This site on an HMA domain-containing protein from Methanosarcinales poses a problem of mixed chemistry. Its strands carry arginines, lysines and a glutamate among hydrophobic side chains, and a nearby helix presents leucine and tryptophan. A binder has to accommodate charged and greasy groups at close quarters. Nothing here has been assayed: all structures and effects on binding are a model's predictions.

The target sequence: MVMRTLEIRKIRFLIPHDRIDDVVSRIKEINKALEITVKGDEVQVAGDLRNAKMRKSILKLLWGESYG

The starting nanobody: QVQLVESGGGLVQPGGSLRLSCAASGSNFSRNAMGWYRQAPGKQRELVAHIYSSGITTYADSVKGRFTISRDNAKNTVYLQMNSLKPEDTAVYYCNEELSLTRGGVPVSLESDNSWGQGTQVTVSS

Predicted structure:
Amino acid sequence: MVMRTLEIRKIRFLIPHDRIDDVVSRIKEINKALEITVKGDEVQVAGDLRNAKMRKSILKLLWGESYG
Amino acid sequence: QVQLVESGGGLVQPGGSLRLSCAASGSNFSRNAMGWYRQAPGKQRELVAHIYSSGITTYADSVKGRFTISRDNAKNTVYLQMNSLKPEDTAVYYCNEELSLTRGGVPVSLESDNSWGQGTQVTVSS
Repeated sequence: MVMRTLEIRKIRFLIPHDRIDDVVSRIKEINKALEITVKGDEVQVAGDLRNAKMRKSILKLLWGESYG
Repeated sequence: QVQLVESGGGLVQPGGSLRLSCAASGSNFSRNAMGWYRQAPGKQRELVAHIYSSGITTYADSVKGRFTISRDNAKNTVYLQMNSLKPEDTAVYYCNEELSLTRGGVPVSLESDNSWGQGTQVTVSS
């Protein structure tokens, strides 16, 4: 249950090191305007993340087709 | 509603230490990620330290090795231990709660700007 509508500004996630380049490239295909910062195994995606379909696409990329 | 109350700030000399506390009231503390942020006058608020619901921590480069974030889920409290303080650490410090979801071993945290408290002032000055 979402308690309120949020202005999502960043998505942070931890993924295995060998997935980082592919994931970063695919997020840029979803929206080139997003700013992506990588630090170790953590990726931060910042920008206008208010679009629910875009957020779901990013999460589906991370968690796979069954997300949803 | 989630309410966040920061405390533990103060005036310290360079090289000193402070321990900040953030007490959360409301739902779902143990399931959420928590972050400490700071904002100096005229600057944007920046993330200083973050702890996922799993307990994994991350830090800004400027504070690595000096600051430690931890959480006590029984007390609904997140802490920031700040050692070796420098004048550039002077700021108002805020905690924030982030939606944290983990699936298939991939922890995700979603930061919003909707739930900020009054903060606690940290001043590092000789």

Numbering runs sequentially along each chain and follows no antibody scheme. The nanobody's CDR3 lies along the target strand from Arg9 to Leu14 and reaches target Trp63, while CDR2 meets target Leu14, Lys39 and Glu42. Each round alters the incumbent, the best design so far, and all changes are to the binder.

## Round 1: positions 58, 101 and 102

Thr58 to Val in CDR2 comes with Leu101 to Gly and Thr102 to Ile in CDR3. Thr58 hydrogen-bonds to target Glu42, Leu101 rests against target Trp63, and Thr102 only grazes that ring. My read on the trio: probably a large loss in affinity. No reliable complex emerges, and the starting design stays. Valine lacks the hydroxyl and glycine has no side chain to offer Trp63, so either could contribute.

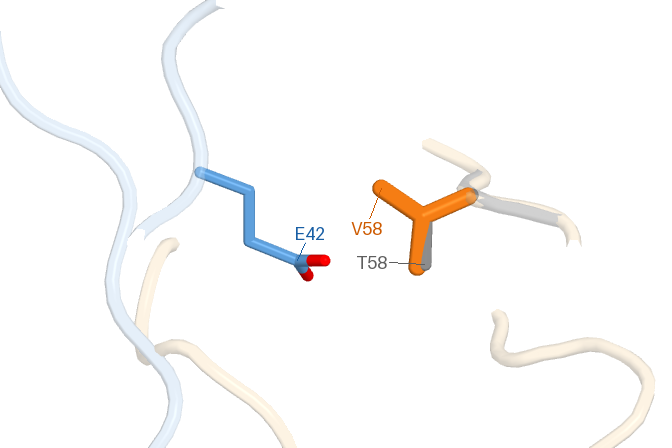
Thr58 to Val near target Glu42, overlaid on the earlier pose, with the old side chain gray, the new one orange and target residues blue. Dashes in these pictures mark polar contacts in a single prediction; the description keeps to bonds found in a majority of the models.

## Round 2: position 112

The change is Ser112 to Thr, at a CDR3 position that contacts target Leu6. Bottom line: improved predicted binding, and Thr112 enters the incumbent. Threonine brushes the target from Leu6 through Arg9 without making any firm contact. Its branched side chain may favor an extended backbone, though the contacts alone do not explain the gain.

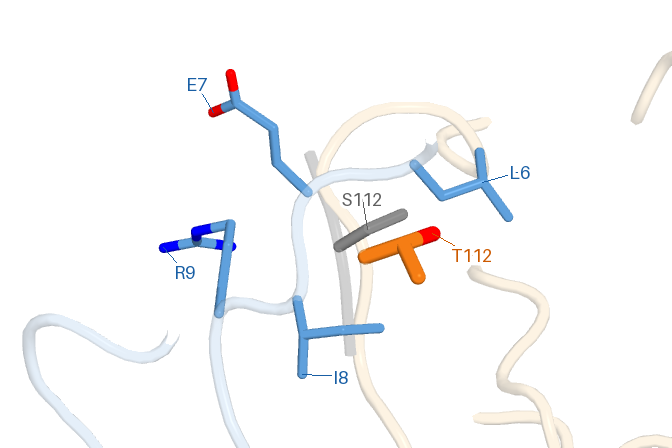
Ser112 to Thr beside target Leu6, Glu7, Ile8 and Arg9.

## Round 3: position 111

Next comes Glu111 to Gly. This CDR3 glutamate pairs its backbone with target Arg9 and Lys10, leans on Lys10 and forms a salt bridge with Arg12. Once glycine is introduced, the nanobody is predicted to be neither a tighter nor a weaker binder, so Glu111 stays. The backbone bonds survive while the side-chain contacts vanish, which suggests that the main chain does the important work here.

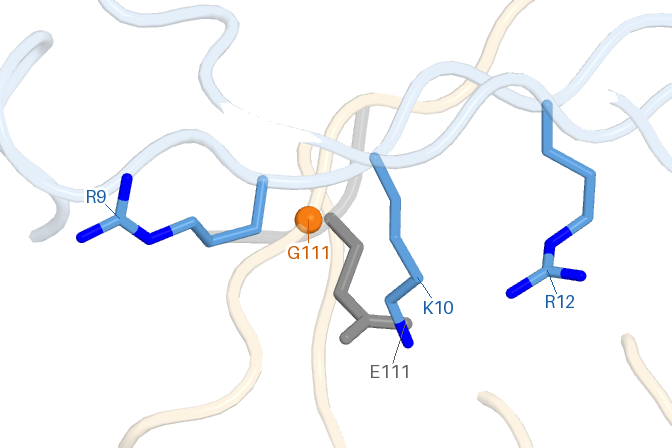
Glu111 to Gly with target Arg9, Lys10 and Arg12.

## Round 4: positions 106, 110 and 111

Val106 to Gly, Leu110 to Phe and Glu111 to His all fall in CDR3. Val106 touches target Trp63 and bonds to it through the backbone, Leu110 nestles against target Ile8 and Ile11, and Glu111 pairs with the strand. So altered, the binder is expected to bind the target far less readily, and the incumbent holds. The model cannot place it with confidence. Since Glu111's charge looks dispensable, a stripped Val106 or crowding by the new rings is a likelier cause.

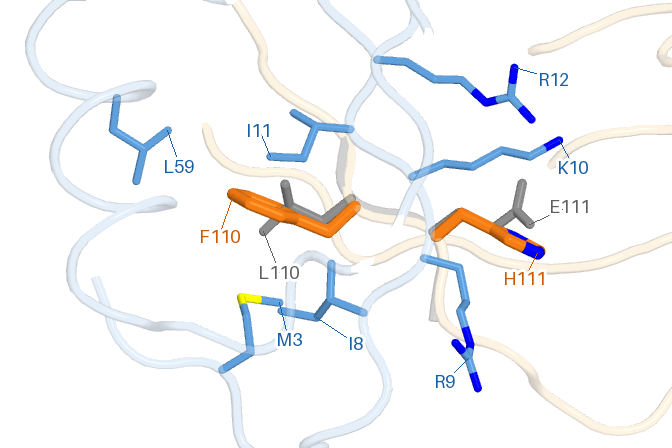
Glu111 to His and Leu110 to Phe near target Met3, Ile8 through Arg12, and Leu59.

## Round 5: position 52

Tyr52 to Leu replaces a CDR2 residue that lies against target Leu14 and hydrogen-bonds to target Glu42. My read: probably a steep loss in affinity, so Tyr52 stays. No dependable pose is found. Leucine is hydrophobic but has neither a flat ring nor a hydrogen-bond donor, and this partly polar spot may need both.

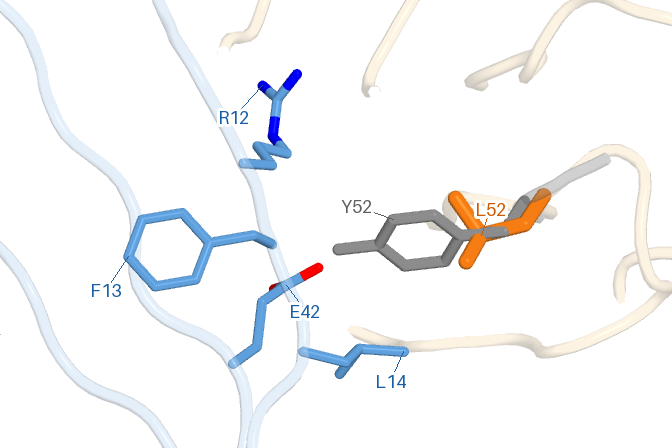
Tyr52 to Leu, overlaid on the earlier pose, with target Arg12, Phe13, Leu14 and Glu42.

## Round 6: positions 31, 107 and 114

Arg31 to Ile in CDR1 joins Pro107 to Thr and Asn114 to Gly in CDR3. Only Pro107 has steady target contacts, meeting Leu14 through both its ring and a backbone hydrogen bond. Bottom line: predicted binding is essentially unaffected, and none is kept. Thr107 retains the backbone bond without the packing, Ile31 makes no lasting contact, and Gly114 skims target Leu6. Backbone pairing again seems to matter more than the side chain, although opposing effects could be canceling.

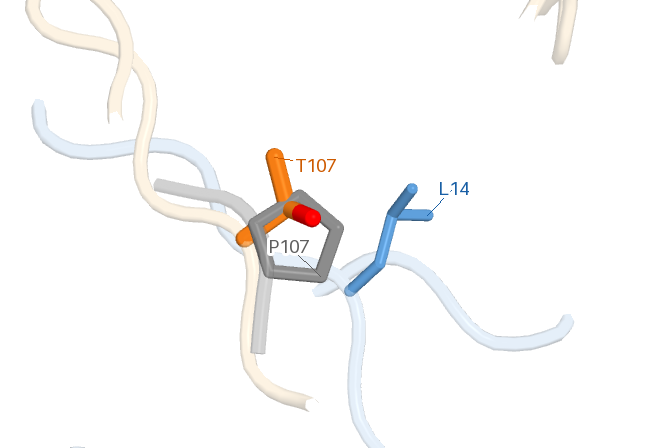
Pro107 to Thr beside target Leu14.

## Round 7: positions 99, 101 and 112

The CDR3 changes are Leu99 to Pro, Leu101 to Tyr and Thr112 to Val. Leu99 grazes target Leu6, Leu101 sits against target Trp63, and Thr112 lightly meets target Leu6 through Arg9. With these in place, the nanobody becomes a tighter binder in the model, and all three are carried forward.

Val112 settles against target Leu6 and Ile8, Tyr101 keeps the Trp63 contact, and Pro99 has no steady partner. Elsewhere, binder Thr58 loses its bond to target Glu42. A methyl in place of a hydroxyl plausibly suits the aliphatic patch, and tyrosine offers Trp63 an aromatic face, but the credit cannot be divided.

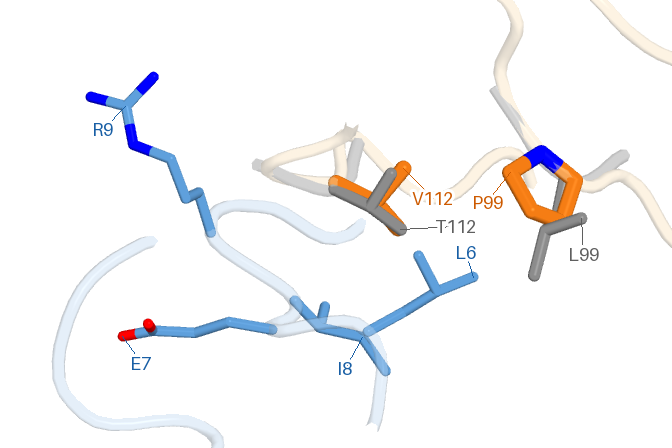
Thr112 to Val and Leu99 to Pro with target Leu6, Glu7, Ile8 and Arg9.

## Round 8: position 103

Arg103 to Lys alters a CDR3 side chain lying against target Trp63 and Tyr67. The binder is predicted to bind the target about as before, and Arg103 remains. Lysine keeps the Trp63 contact but loses Tyr67, suggesting that the latter contributes little.

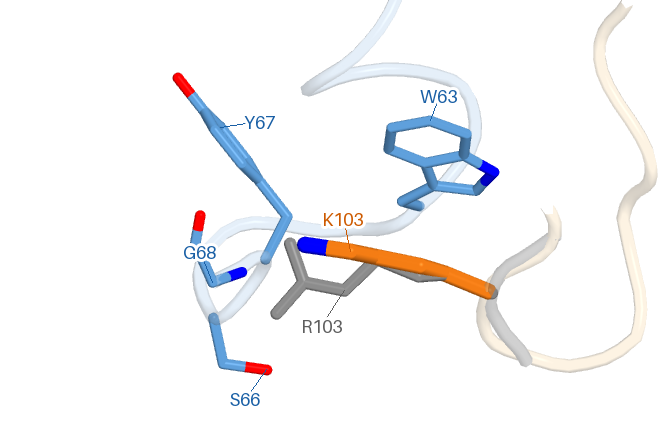
Arg103 to Lys near target Trp63, Ser66, Tyr67 and Gly68.

## Round 9: position 109

Ser109 to Val falls midway along the paired stretch of CDR3, where serine bonds backbone to backbone with target Arg12. My read: probably a large drop in affinity, leaving the incumbent unchanged.

Valine keeps that bond and adds side-chain contact with Arg12. However, binder Tyr37 loses its hydrogen bond to the same arginine, and binder Tyr59 loses its backbone bond to target Lys39. The extra bulk may disturb how Arg12 sits against the nanobody, so an added contact can cost more than it brings.

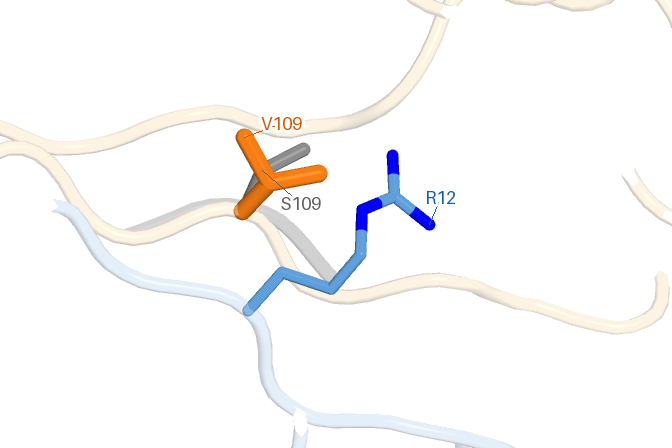
Ser109 to Val beside target Arg12.

## Round 10: positions 59, 109 and 113

This round combines Tyr59 to Glu, Ser109 to Gln and Asp113 to Met. Their backbones bond to target Lys39, Arg12 and Glu7, respectively; Asp113 also touches target Arg9 and lies near Glu7's like charge. Bottom line: much poorer computed binding, and nothing is kept. The complex has no trustworthy pose. Crowding at 109 would fit the valine result, but the other changes may share the blame.

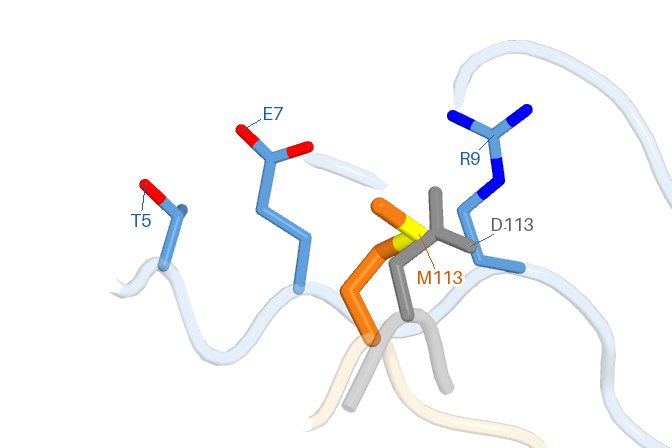
Asp113 to Met near target Thr5, Glu7 and Arg9.

## Round 11: positions 110, 111 and 113

Leu110 to Tyr, Glu111 to Asp and Asp113 to Ser run along CDR3. The old residues cover target Ile8 and Ile11, bridge to target Arg12, and pair with target Glu7, respectively. Once these are introduced, the nanobody becomes a weaker binder by prediction, so the incumbent stands.

Tyr110 still meets both isoleucines, Asp111 forms salt bridges with target Arg9 and Arg12, and Ser113 removes the like-charge pairing while bonding to Glu7's backbone. These favorable-looking contacts do not explain the decline. A poor aromatic fit at 110 is possible, as in round 4, but neither round isolates it.

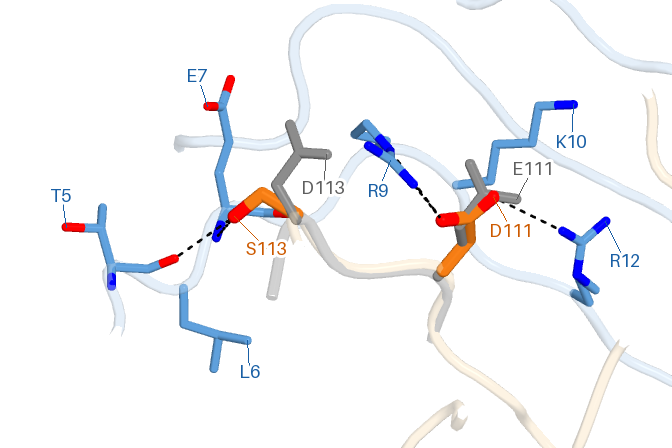
Glu111 to Asp and Asp113 to Ser with target Thr5, Leu6, Glu7, Arg9, Lys10 and Arg12.

## Round 12: position 109

Ser109 to Pro returns to the residue whose backbone pairs with target Arg12. The variant is expected to bind the target much less readily, and serine stays. No credible pose results. Proline lacks an amide hydrogen and constrains the chain, which probably disrupts the pairing; like valine and glutamine, it is also bulkier than serine.

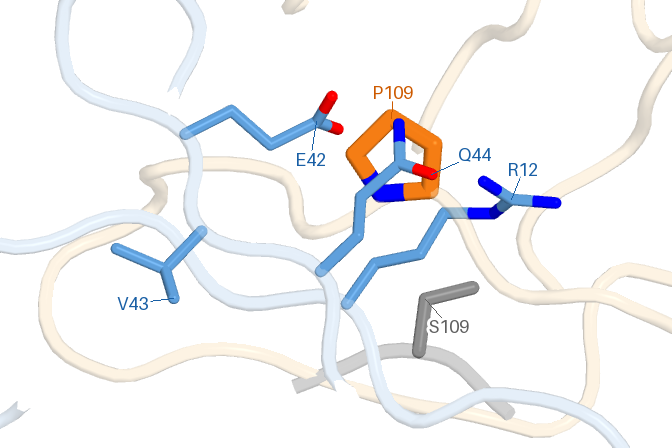
Ser109 to Pro, overlaid on the earlier pose, near target Arg12, Glu42, Val43 and Gln44.

## Round 13: position 52

Tyr52 to Trp revisits the CDR2 ring that touches target Leu14 and bonds to target Glu42. My read: probably a gain in affinity, and Trp52 joins the incumbent.

Tryptophan keeps a hydrogen bond to Glu42 and spreads across target Arg12, Phe13, Leu14 and Glu42. Binder Thr58 also regains its Glu42 bond and contacts target Lys39. Together with the leucine result, this suggests a preference for a broad ring bearing a donor.

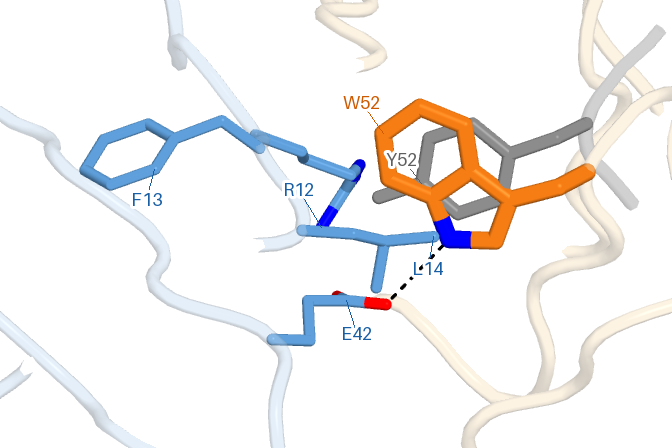
Tyr52 to Trp with target Arg12, Phe13, Leu14 and Glu42.

## Round 14: positions 52, 101 and 112

Trp52 to Tyr, Tyr101 to Leu and Val112 to Ser restore starting residues. The incumbent's side chains cover target Arg12 through Leu14 plus Glu42, then Trp63, then Leu6 and Ile8. Bottom line: far poorer predicted binding, so the reversions are dropped.

Tyr52 retains only Leu14 and the Glu42 bond, Leu101 still meets Trp63, and Ser112 loses Ile8. Reduced coverage is the likely cause. Pro99 is still present, so it apparently cannot sustain the gains alone.

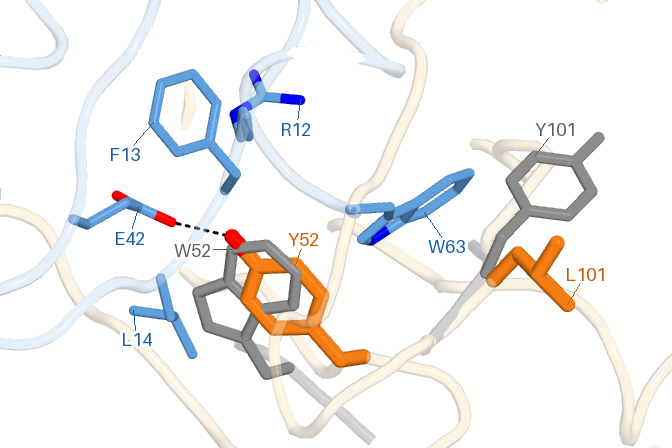
Trp52 to Tyr and Tyr101 to Leu with target Arg12, Phe13, Leu14, Glu42 and Trp63.

## Round 15: positions 59, 107 and 114

The changes are Tyr59 to Ser, Pro107 to Leu and Asn114 to His. Tyr59's backbone bonds to target Lys39, and Pro107 pairs with target Leu14. In this incumbent, Asn114 bonds to the backbone of target Thr5 and Glu7 and touches Leu6. With these substitutions, the nanobody is modeled as a weaker binder, and none is adopted.

Ser59 and Leu107 preserve their predecessors' contacts, whereas His114 merely brushes target Arg4 and Leu6. Losing the asparagine's bonds may matter. Glycine was tolerated there in round 6, but those bonds had not yet formed.

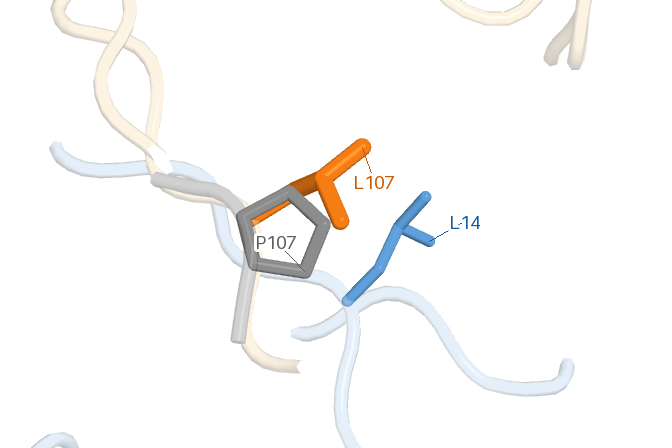
Pro107 to Leu beside target Leu14.

## Round 16: position 108

Val108 to Pro alters the CDR3 residue tucked against target Leu59 and Trp63. This binder is computed to bind the target far less readily, so valine is retained. The model finds no convincing arrangement. Proline may both bend the paired stretch and fit the helix contact poorly.

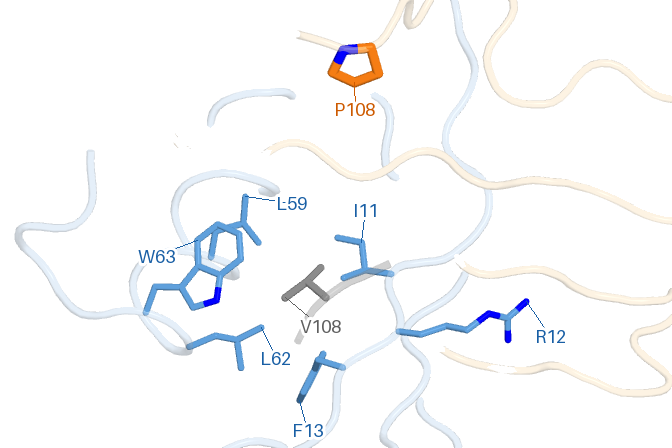
Val108 to Pro, overlaid on the earlier pose, with target Ile11, Arg12, Phe13, Leu59, Leu62 and Trp63.

## What the target wants

The best design overall comes from round 13 and differs from the start by Tyr52 to Trp, Leu99 to Pro, Leu101 to Tyr and Ser112 to Val. Its interface is confidently modeled, and its predicted binding is far better than the start's.

Its sequence: QVQLVESGGGLVQPGGSLRLSCAASGSNFSRNAMGWYRQAPGKQRELVAHIWSSGITTYADSVKGRFTISRDNAKNTVYLQMNSLKPEDTAVYYCNEEPSYTRGGVPVSLEVDNSWGQGTQVTVSS

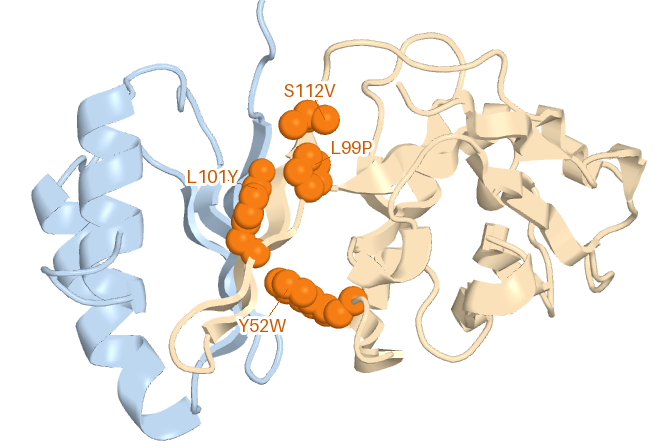
The whole final complex, with the target pale blue, the binder pale orange and side chains that differ from the start as orange spheres.

The predictions favor an extended CDR3 whose backbone at 107, 109, 111 and 113 pairs with the target strand. Binder position 109 is best left as a small serine, leaving target Arg12 room to meet binder Tyr37, His50 and Glu98. Between these positions, aliphatic side chains suit the hydrophobic patches: Val108 at target Leu59 and Trp63, Leu110 at Ile8 and Ile11, and Val112 at Leu6 and Ile8.

In CDR2, the model favors a large aromatic donor at 52, with Thr58 also bonding to target Glu42. Binder Tyr101 and Val106 cover target Trp63, and Asn114 bonds to the target backbone, though none was tested alone. The side chain at 111 looks dispensable, and lysine can stand in at 103.

The predictions argue against proline at 108 or 109, added bulk at 109 and leucine at 52. More tentatively, they discourage aromatic rings at 110 and glycine at the positions that cover target Trp63.